User: The target is an actinomycete 2''-aminoglycoside nucleotidyltransferase, and the design is an 80-residue minibinder.

Target: MDGLAGRQLDAIREVVEVTRAATIAVWLRGGWAMDFHLGAVSRPHVDVDWYCWRRDAGPLAARLGGRGWRFDPRMPVELQLDLVRGDVELSFAYLDRDPAGRVVVGAGPWAGTPLPEGMLDAPPGRIGPHTAPVISVAAQIEFKEMYPVWMPERPRRPKDAADLARLRAGRPAG

Starting binder: SRWRNVKLNIDPAEKFFLFMFEYAKSLAEEGEIEEAKRLIRLFIEMIEAILAGPVVDTEEKRRKLEELREMFRELLEELN

Here is the predicted structure of the unmutated complex.
Amino acid sequence: MDGLAGRQLDAIREVVEVTRAATIAVWLRGGWAMDFHLGAVSRPHVDVDWYCWRRDAGPLAARLGGRGWRFDPRMPVELQLDLVRGDVELSFAYLDRDPAGRVVVGAGPWAGTPLPEGMLDAPPGRIGPHTAPVISVAAQIEFKEMYPVWMPERPRRPKDAADLARLRAGRPAG
Amino acid sequence: SRWRNVKLNIDPAEKFFLFMFEYAKSLAEEGEIEEAKRLIRLFIEMIEAILAGPVVDTEEKRRKLEELREMFRELLEELN
Repeated sequence: MDGLAGRQLDAIREVVEVTRAATIAVWLRGGWAMDFHLGAVSRPHVDVDWYCWRRDAGPLAARLGGRGWRFDPRMPVELQLDLVRGDVELSFAYLDRDPAGRVVVGAGPWAGTPLPEGMLDAPPGRIGPHTAPVISVAAQIEFKEMYPVWMPERPRRPKDAADLARLRAGRPAG
Repeated sequence: SRWRNVKLNIDPAEKFFLFMFEYAKSLAEEGEIEEAKRLIRLFIEMIEAILAGPVVDTEEKRRKLEELREMFRELLEELN
């Protein structure tokens, strides 16, 4: 594994440790969530993507800020929390609950839209000594399948097709 | 796979984009012109993606999003 993936894995461990100590819930999403499900690093990842509850964004930012993570001014904090330290980028998309108790998008133009059922109910993922909360495989698949629906004038990204194949094949047997 | 037939709720979407429009204007007024322009382009792209997809199910929702997009486009032109 090259240096960036190693630094990203170190950052994942740090985020899990910091958030656990603070009783802040987070879940990996995107490429690292897939790899933590598969049990191995399958490809390079540009950043480390997460979900957190909207109400936790401030406390989360403060705690990681105290460890040298700085705001990455790519997006307003009202939309998502973007942080950087060195060459490692973290992104936290926000969750909320609606009056019926469903997990919904917490910010942006889709705020209030229900997210896949059971998304937060998956067991932790693992790569070697690293463990992390991850969104469910079903949710990961749904998001990658929906990209062409949400972006009909853009082609399916090559990495999404490969990722879908990996997710559908499942974890390698021992 | 299961597809959820979710449709856009135009009220929170409109509130979000109006808030972001004022935020971009305030950045520009404070001298952060390039950051304001970056955000405006991002929101135009976001509105275009929403308009192209299946979540806009009425002409009224489409019209409101098109008006917001034009509002952002006009601001971008003013900052050039």

What is the site like?

Expert: It is mostly loops, around target Pro76, Pro109 and Trp110, plus a helical stretch bearing Met146 and Trp150. All structures and binding effects here are computed, not measured in a laboratory.

User: What do binder mutations Tyr23 to Lys and Arg63 to Glu do to affinity? Tyr23, in helix 1, rests on target Pro76; Arg63, in helix 3, has no stable contact.

Expert: They raise predicted affinity greatly, and this mutant becomes the reference. Lys23 forms a salt bridge with target Glu78, though binder Ala49 loses target Met151. Glu63 stays uninvolved, so the charge pair is the likelier cause, but neither mutation is tested alone.

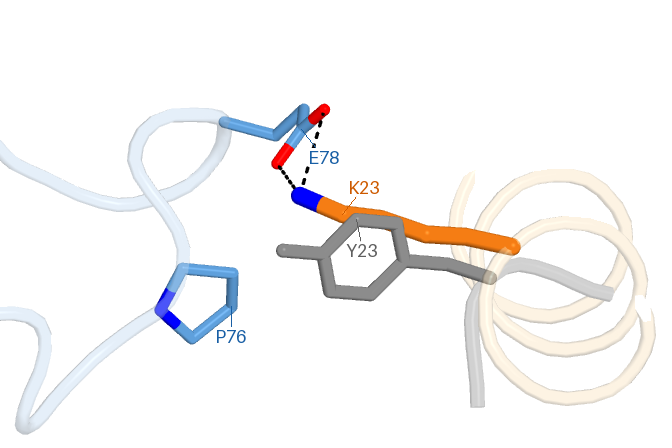
Tyr23 to Lys, old side chain gray and new orange, with target Pro76 and Glu78 in blue. Here and below, any dashes link polar atoms that lie close in one sampled model; the text goes by what most predictions agree on, which may be fewer bonds.

User: Any penalty from Phe17 to Leu, where helix 1 meets target Pro109?

Expert: Yes, a large predicted penalty. Leu17 makes no lasting contact and the binder shifts. Aromatic rings stack well on proline, which leucine probably cannot reproduce here.

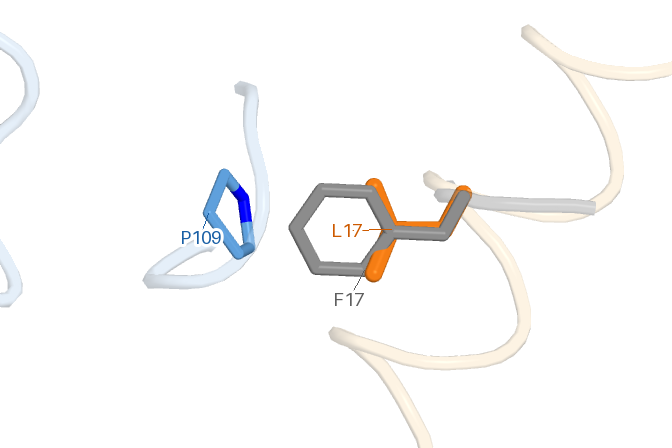
Phe17 to Leu, beside target Pro109.

User: Does a mutant with Leu8 to Met and Pro54 to Met hold on as well? These loop residues lie against target Trp110 and Trp150, respectively.

Expert: No, it is predicted to hold far less well. Its placement is uncertain, so contacts cannot explain why; flexible methionines may loosen the loops.

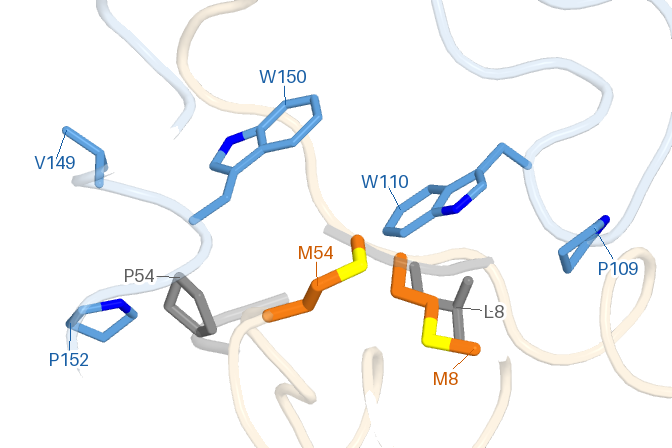
Leu8 to Met and Pro54 to Met, overlaid on the reference pose near target Trp110 and Trp150.

User: Say whether Phe19 to Lys, Phe43 to Met and Ala49 to Ser raise binding. In helix 1, Phe19 leans on target Glu78; in helix 2, Phe43 grazes target Pro76 and Ala49 has no regular partner.

Expert: They do in the prediction, giving a new reference. Ser49 brushes target Trp150, Met151 and Arg154, and binder Ala52 gains target Glu153. However, Met43 is disengaged and Lys19 nears the like-charged target Arg54, so the contacts offer no clear explanation.

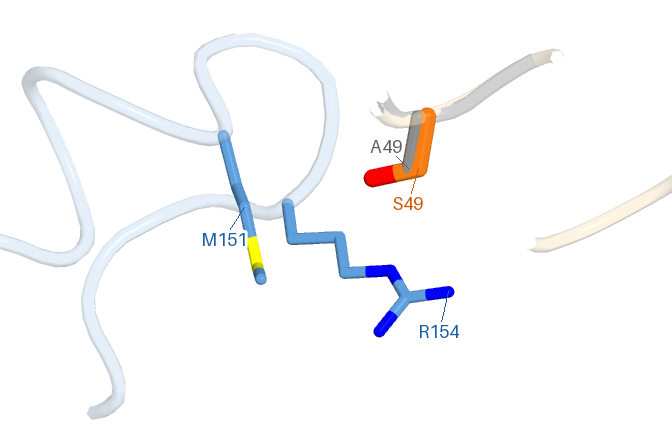
Ala49 to Ser, beside target Met151 and Arg154.

User: How does affinity respond to Met20 to Ala, Leu39 to Asn and Leu42 to Glu? Between them, these helical residues cover target Met75, Pro76 and Glu78.

Expert: Computed affinity falls sharply. Ala20 and Glu42 disengage, Asn39 only skims target Pro76, and binder Arg38 loses its hydrogen bond to target Pro73. Small or polar side chains probably leave this greasy patch uncovered.

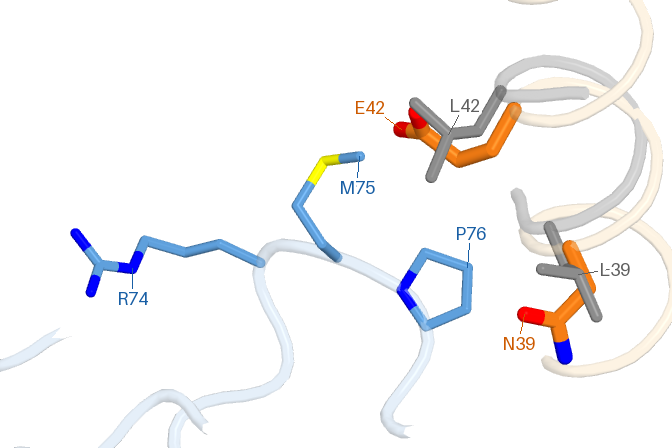
Leu39 to Asn and Leu42 to Glu, with target Arg74, Met75 and Pro76.

User: Is there a cost to Asn5 to Gly in the first loop, with Phe21 to Tyr and Glu29 to Lys in helix 1? None consistently touches the target.

Expert: Yes, a heavy predicted cost, with no dependable bound arrangement. Contacts don't explain it, though glycine might make the loop too mobile.

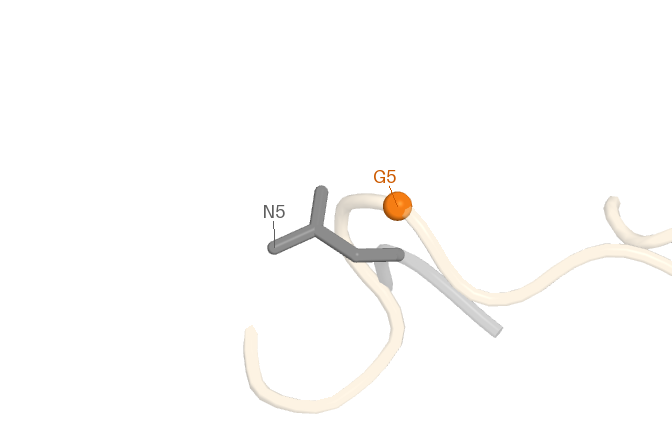
Asn5 to Gly, overlaid on the reference pose, with no target residue near enough to draw.

User: Is the grip as good with Phe16 to Asp and Phe17 to Trp? Both helix 1 rings meet target Pro109, and Phe16 also reaches target Leu79 and Gly108.

Expert: No, the modelled grip is far weaker, and the binder cannot be placed reliably. Burying aspartate's charge may be costly, and tryptophan may crowd the site.

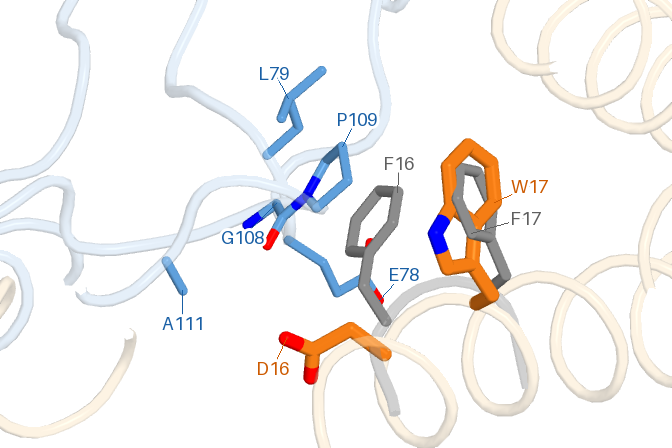
Phe16 to Asp and Phe17 to Trp, overlaid on the reference pose near target Leu79, Gly108 and Pro109.

User: Does Val55 to Ala, in a loop against target Trp110, raise binding?

Expert: It does raise predicted binding, and becomes the reference. Ala55 keeps that contact and binder Ile50 now also reaches target Trp110, while binder Ala52 leaves target Glu153. A smaller side chain plausibly lets the binder settle around the ring.

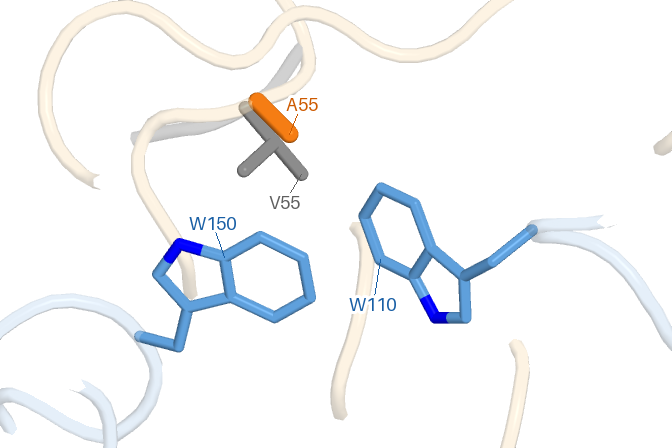
Val55 to Ala, with target Trp110 and Trp150.

User: What happens to affinity with Arg4 to Ile, Leu8 to Val and Arg38 to Phe? Arg4 grazes target Val149, Leu8 meets target Trp110, and Arg38, in helix 2, hydrogen-bonds to the backbone of target Pro73 and Arg74.

Expert: Predicted affinity drops steeply, leaving the pose uncertain. Phenylalanine cannot donate those hydrogen bonds, though the loop mutations may also contribute.

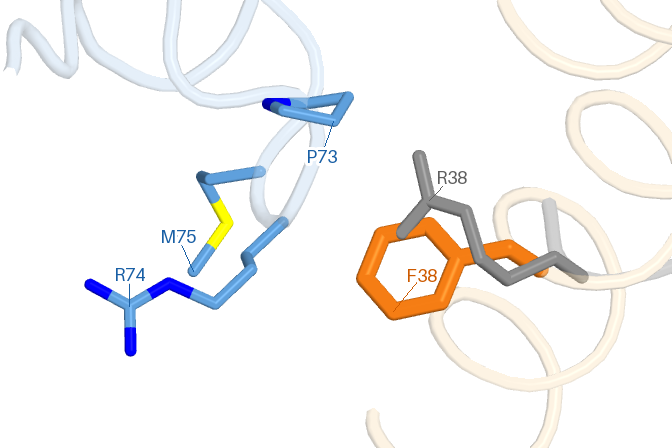
Arg38 to Phe, with target Pro73, Arg74 and Met75.

User: Any penalty from Trp3 to Met and Ile50 to Val? Loop residue Trp3 nestles among target Pro116, Glu142, Phe143, Met146 and Trp150; Ile50, in helix 2, touches target Pro109 and Trp110.

Expert: Yes, a severe one is predicted, and no convincing pose emerges. Both replacements are smaller and probably leave gaps.

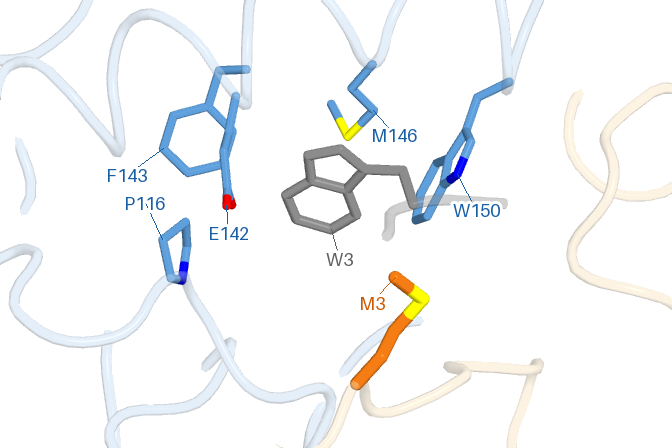
Trp3 to Met, overlaid on the reference pose near target Phe143, Met146 and Trp150.

User: Does the binder hold as well with Trp3 to Arg, in that same pocket, and Phe16 to Val, over target Gly108 and Pro109?

Expert: No, its expected hold is much poorer and its position unresolved. Arginine likely suits the largely nonpolar pocket badly, and valine lacks phenylalanine's reach.

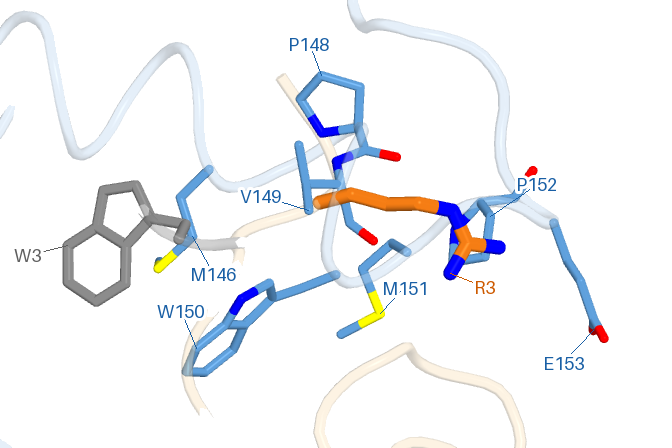
Trp3 to Arg, overlaid on the reference pose near target Met146, Val149 and Trp150.

User: Say whether Pro12 to Asn, Pro54 to Lys and Ala55 to Gly raise binding. Pro12, in helix 1, brushes target Gly108, Pro109 and Ala111; the others rest on target Val149 and Trp110, respectively.

Expert: They don't; predicted binding is about flat, and the reference stays. Asn12 hydrogen-bonds to the backbone of target Ala111, Lys54 retains target Val149, and Gly55 scarcely reaches target Trp110. Gains and losses may cancel.

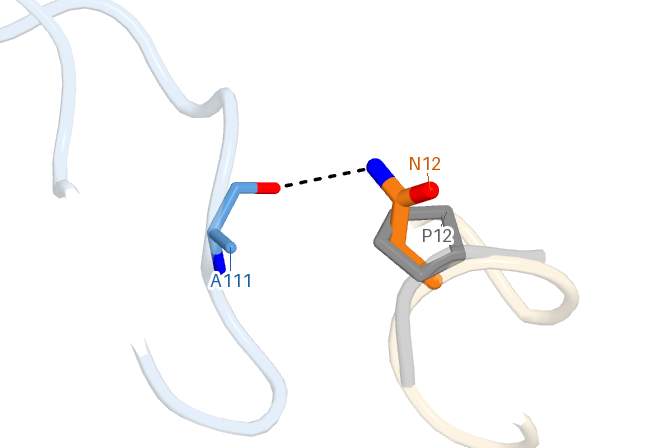
Pro12 to Asn, beside target Ala111.

User: What does Glu35 to Asp do to affinity? This helix 2 residue has no stable target contact.

Expert: Nothing meaningful is predicted. Asp35 is equally uninvolved. Binder Arg38 loses its hydrogen bond to target Arg74, suggesting that this one bond is dispensable.

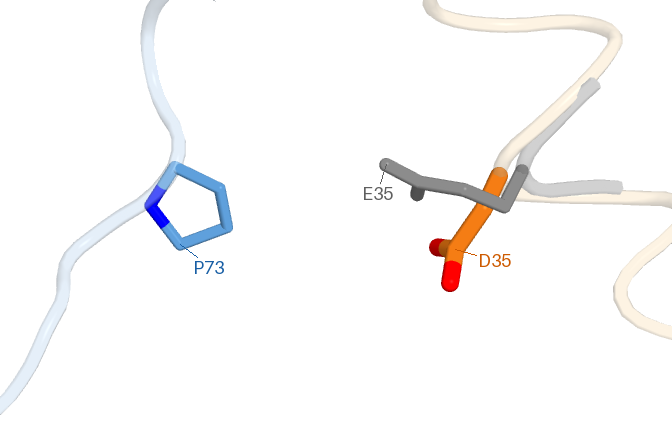
Glu35 to Asp, with target Pro73.

User: Any cost from Pro12 to Asn with Phe16 to Trp, both beside target Gly108 and Pro109?

Expert: None predicted, and no bonus either. Asn12 again bonds to target Ala111, while Trp16 keeps the old contacts and adds target Leu79. Either aromatic ring seems adequate.

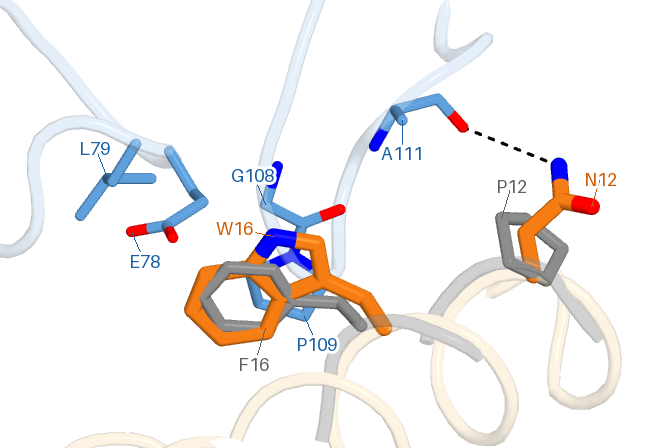
Pro12 to Asn and Phe16 to Trp, with target Leu79, Pro109 and Ala111.

User: Does the hold survive Glu14 to Gln, Met46 to Glu and Pro54 to Gly? Glu14, in helix 1, lacks a target partner; Met46, in helix 2, meets target Pro109; Pro54 meets target Val149.

Expert: Yes, the modelled hold is about the same, so the reference stands. Gln14 stays free, Gly54 only skims target Val149, and Glu46 still lies against target Pro109, perhaps through its methylene groups.

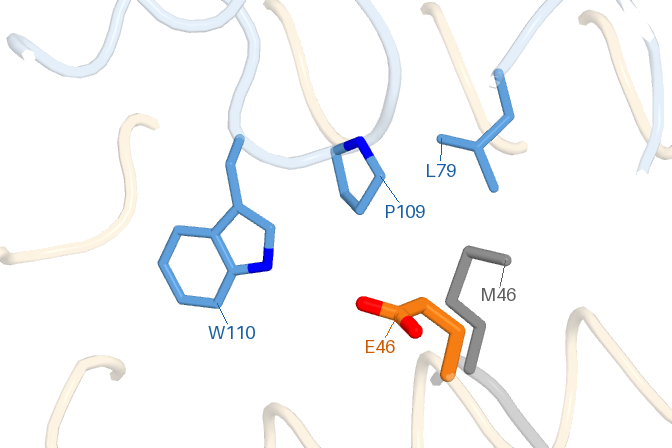
Met46 to Glu, with target Leu79, Pro109 and Trp110.

User: Do Trp3 to His, Asn9 to Phe and Phe16 to Ala raise binding? Trp3 fills the pocket by target Met146, loop residue Asn9 grazes target Pro109, and Phe16 covers target Gly108 and Pro109.

Expert: They don't; predicted binding is far lower, with no trustworthy placement. Shrinking two aromatic contacts is the likely cause, though Phe9 could contribute.

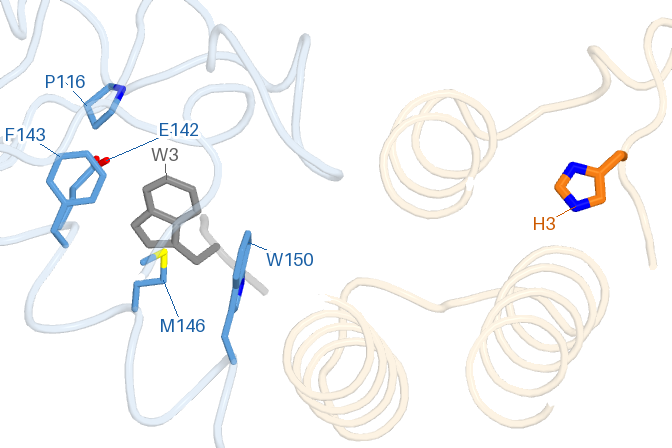
Trp3 to His, overlaid on the reference pose near target Phe143, Met146 and Trp150.

User: Which design ranks highest overall?

Expert: The one carrying Phe19 to Lys, Tyr23 to Lys, Phe43 to Met, Ala49 to Ser, Val55 to Ala and Arg63 to Glu. It is predicted to bind far better than the start, with a confidently modelled interface.

Its sequence: SRWRNVKLNIDPAEKFFLKMFEKAKSLAEEGEIEEAKRLIRLMIEMIESILAGPAVDTEEKREKLEELREMFRELLEELN

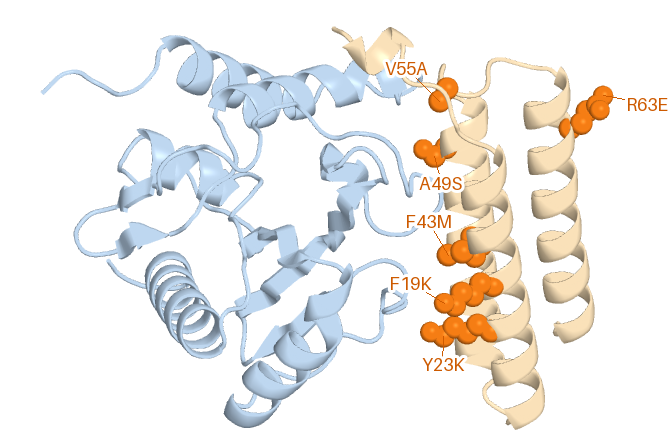
The final complex, target pale blue and binder pale orange, with side chains that differ from the start as orange spheres.

User: What does this target want from a binder?

Expert: The predictions favor aromatic anchors: binder Trp3 in the pocket by target Met146 and Trp150, and Phe17 plus Phe or Trp at position 16 over target Pro109. Of these, only Phe17 is tested alone. They also favor nonpolar cover, from binder Leu8 and Ile50 on target Trp110, with a small Ala55 alongside, and from binder Met20, Leu39 and Leu42 around target Met75 and Pro76. The preferred polar links join binder Lys23 to target Glu78 and binder Arg38 to the target backbone.

Binder positions 12, 35 and 46 tolerate the replacements tried, and 54 accepts Lys or Gly. The predictions argue against shrinking or charging the aromatic anchors, making the cover over target Met75 and Pro76 polar, or assuming that residues outside the interface are free to change.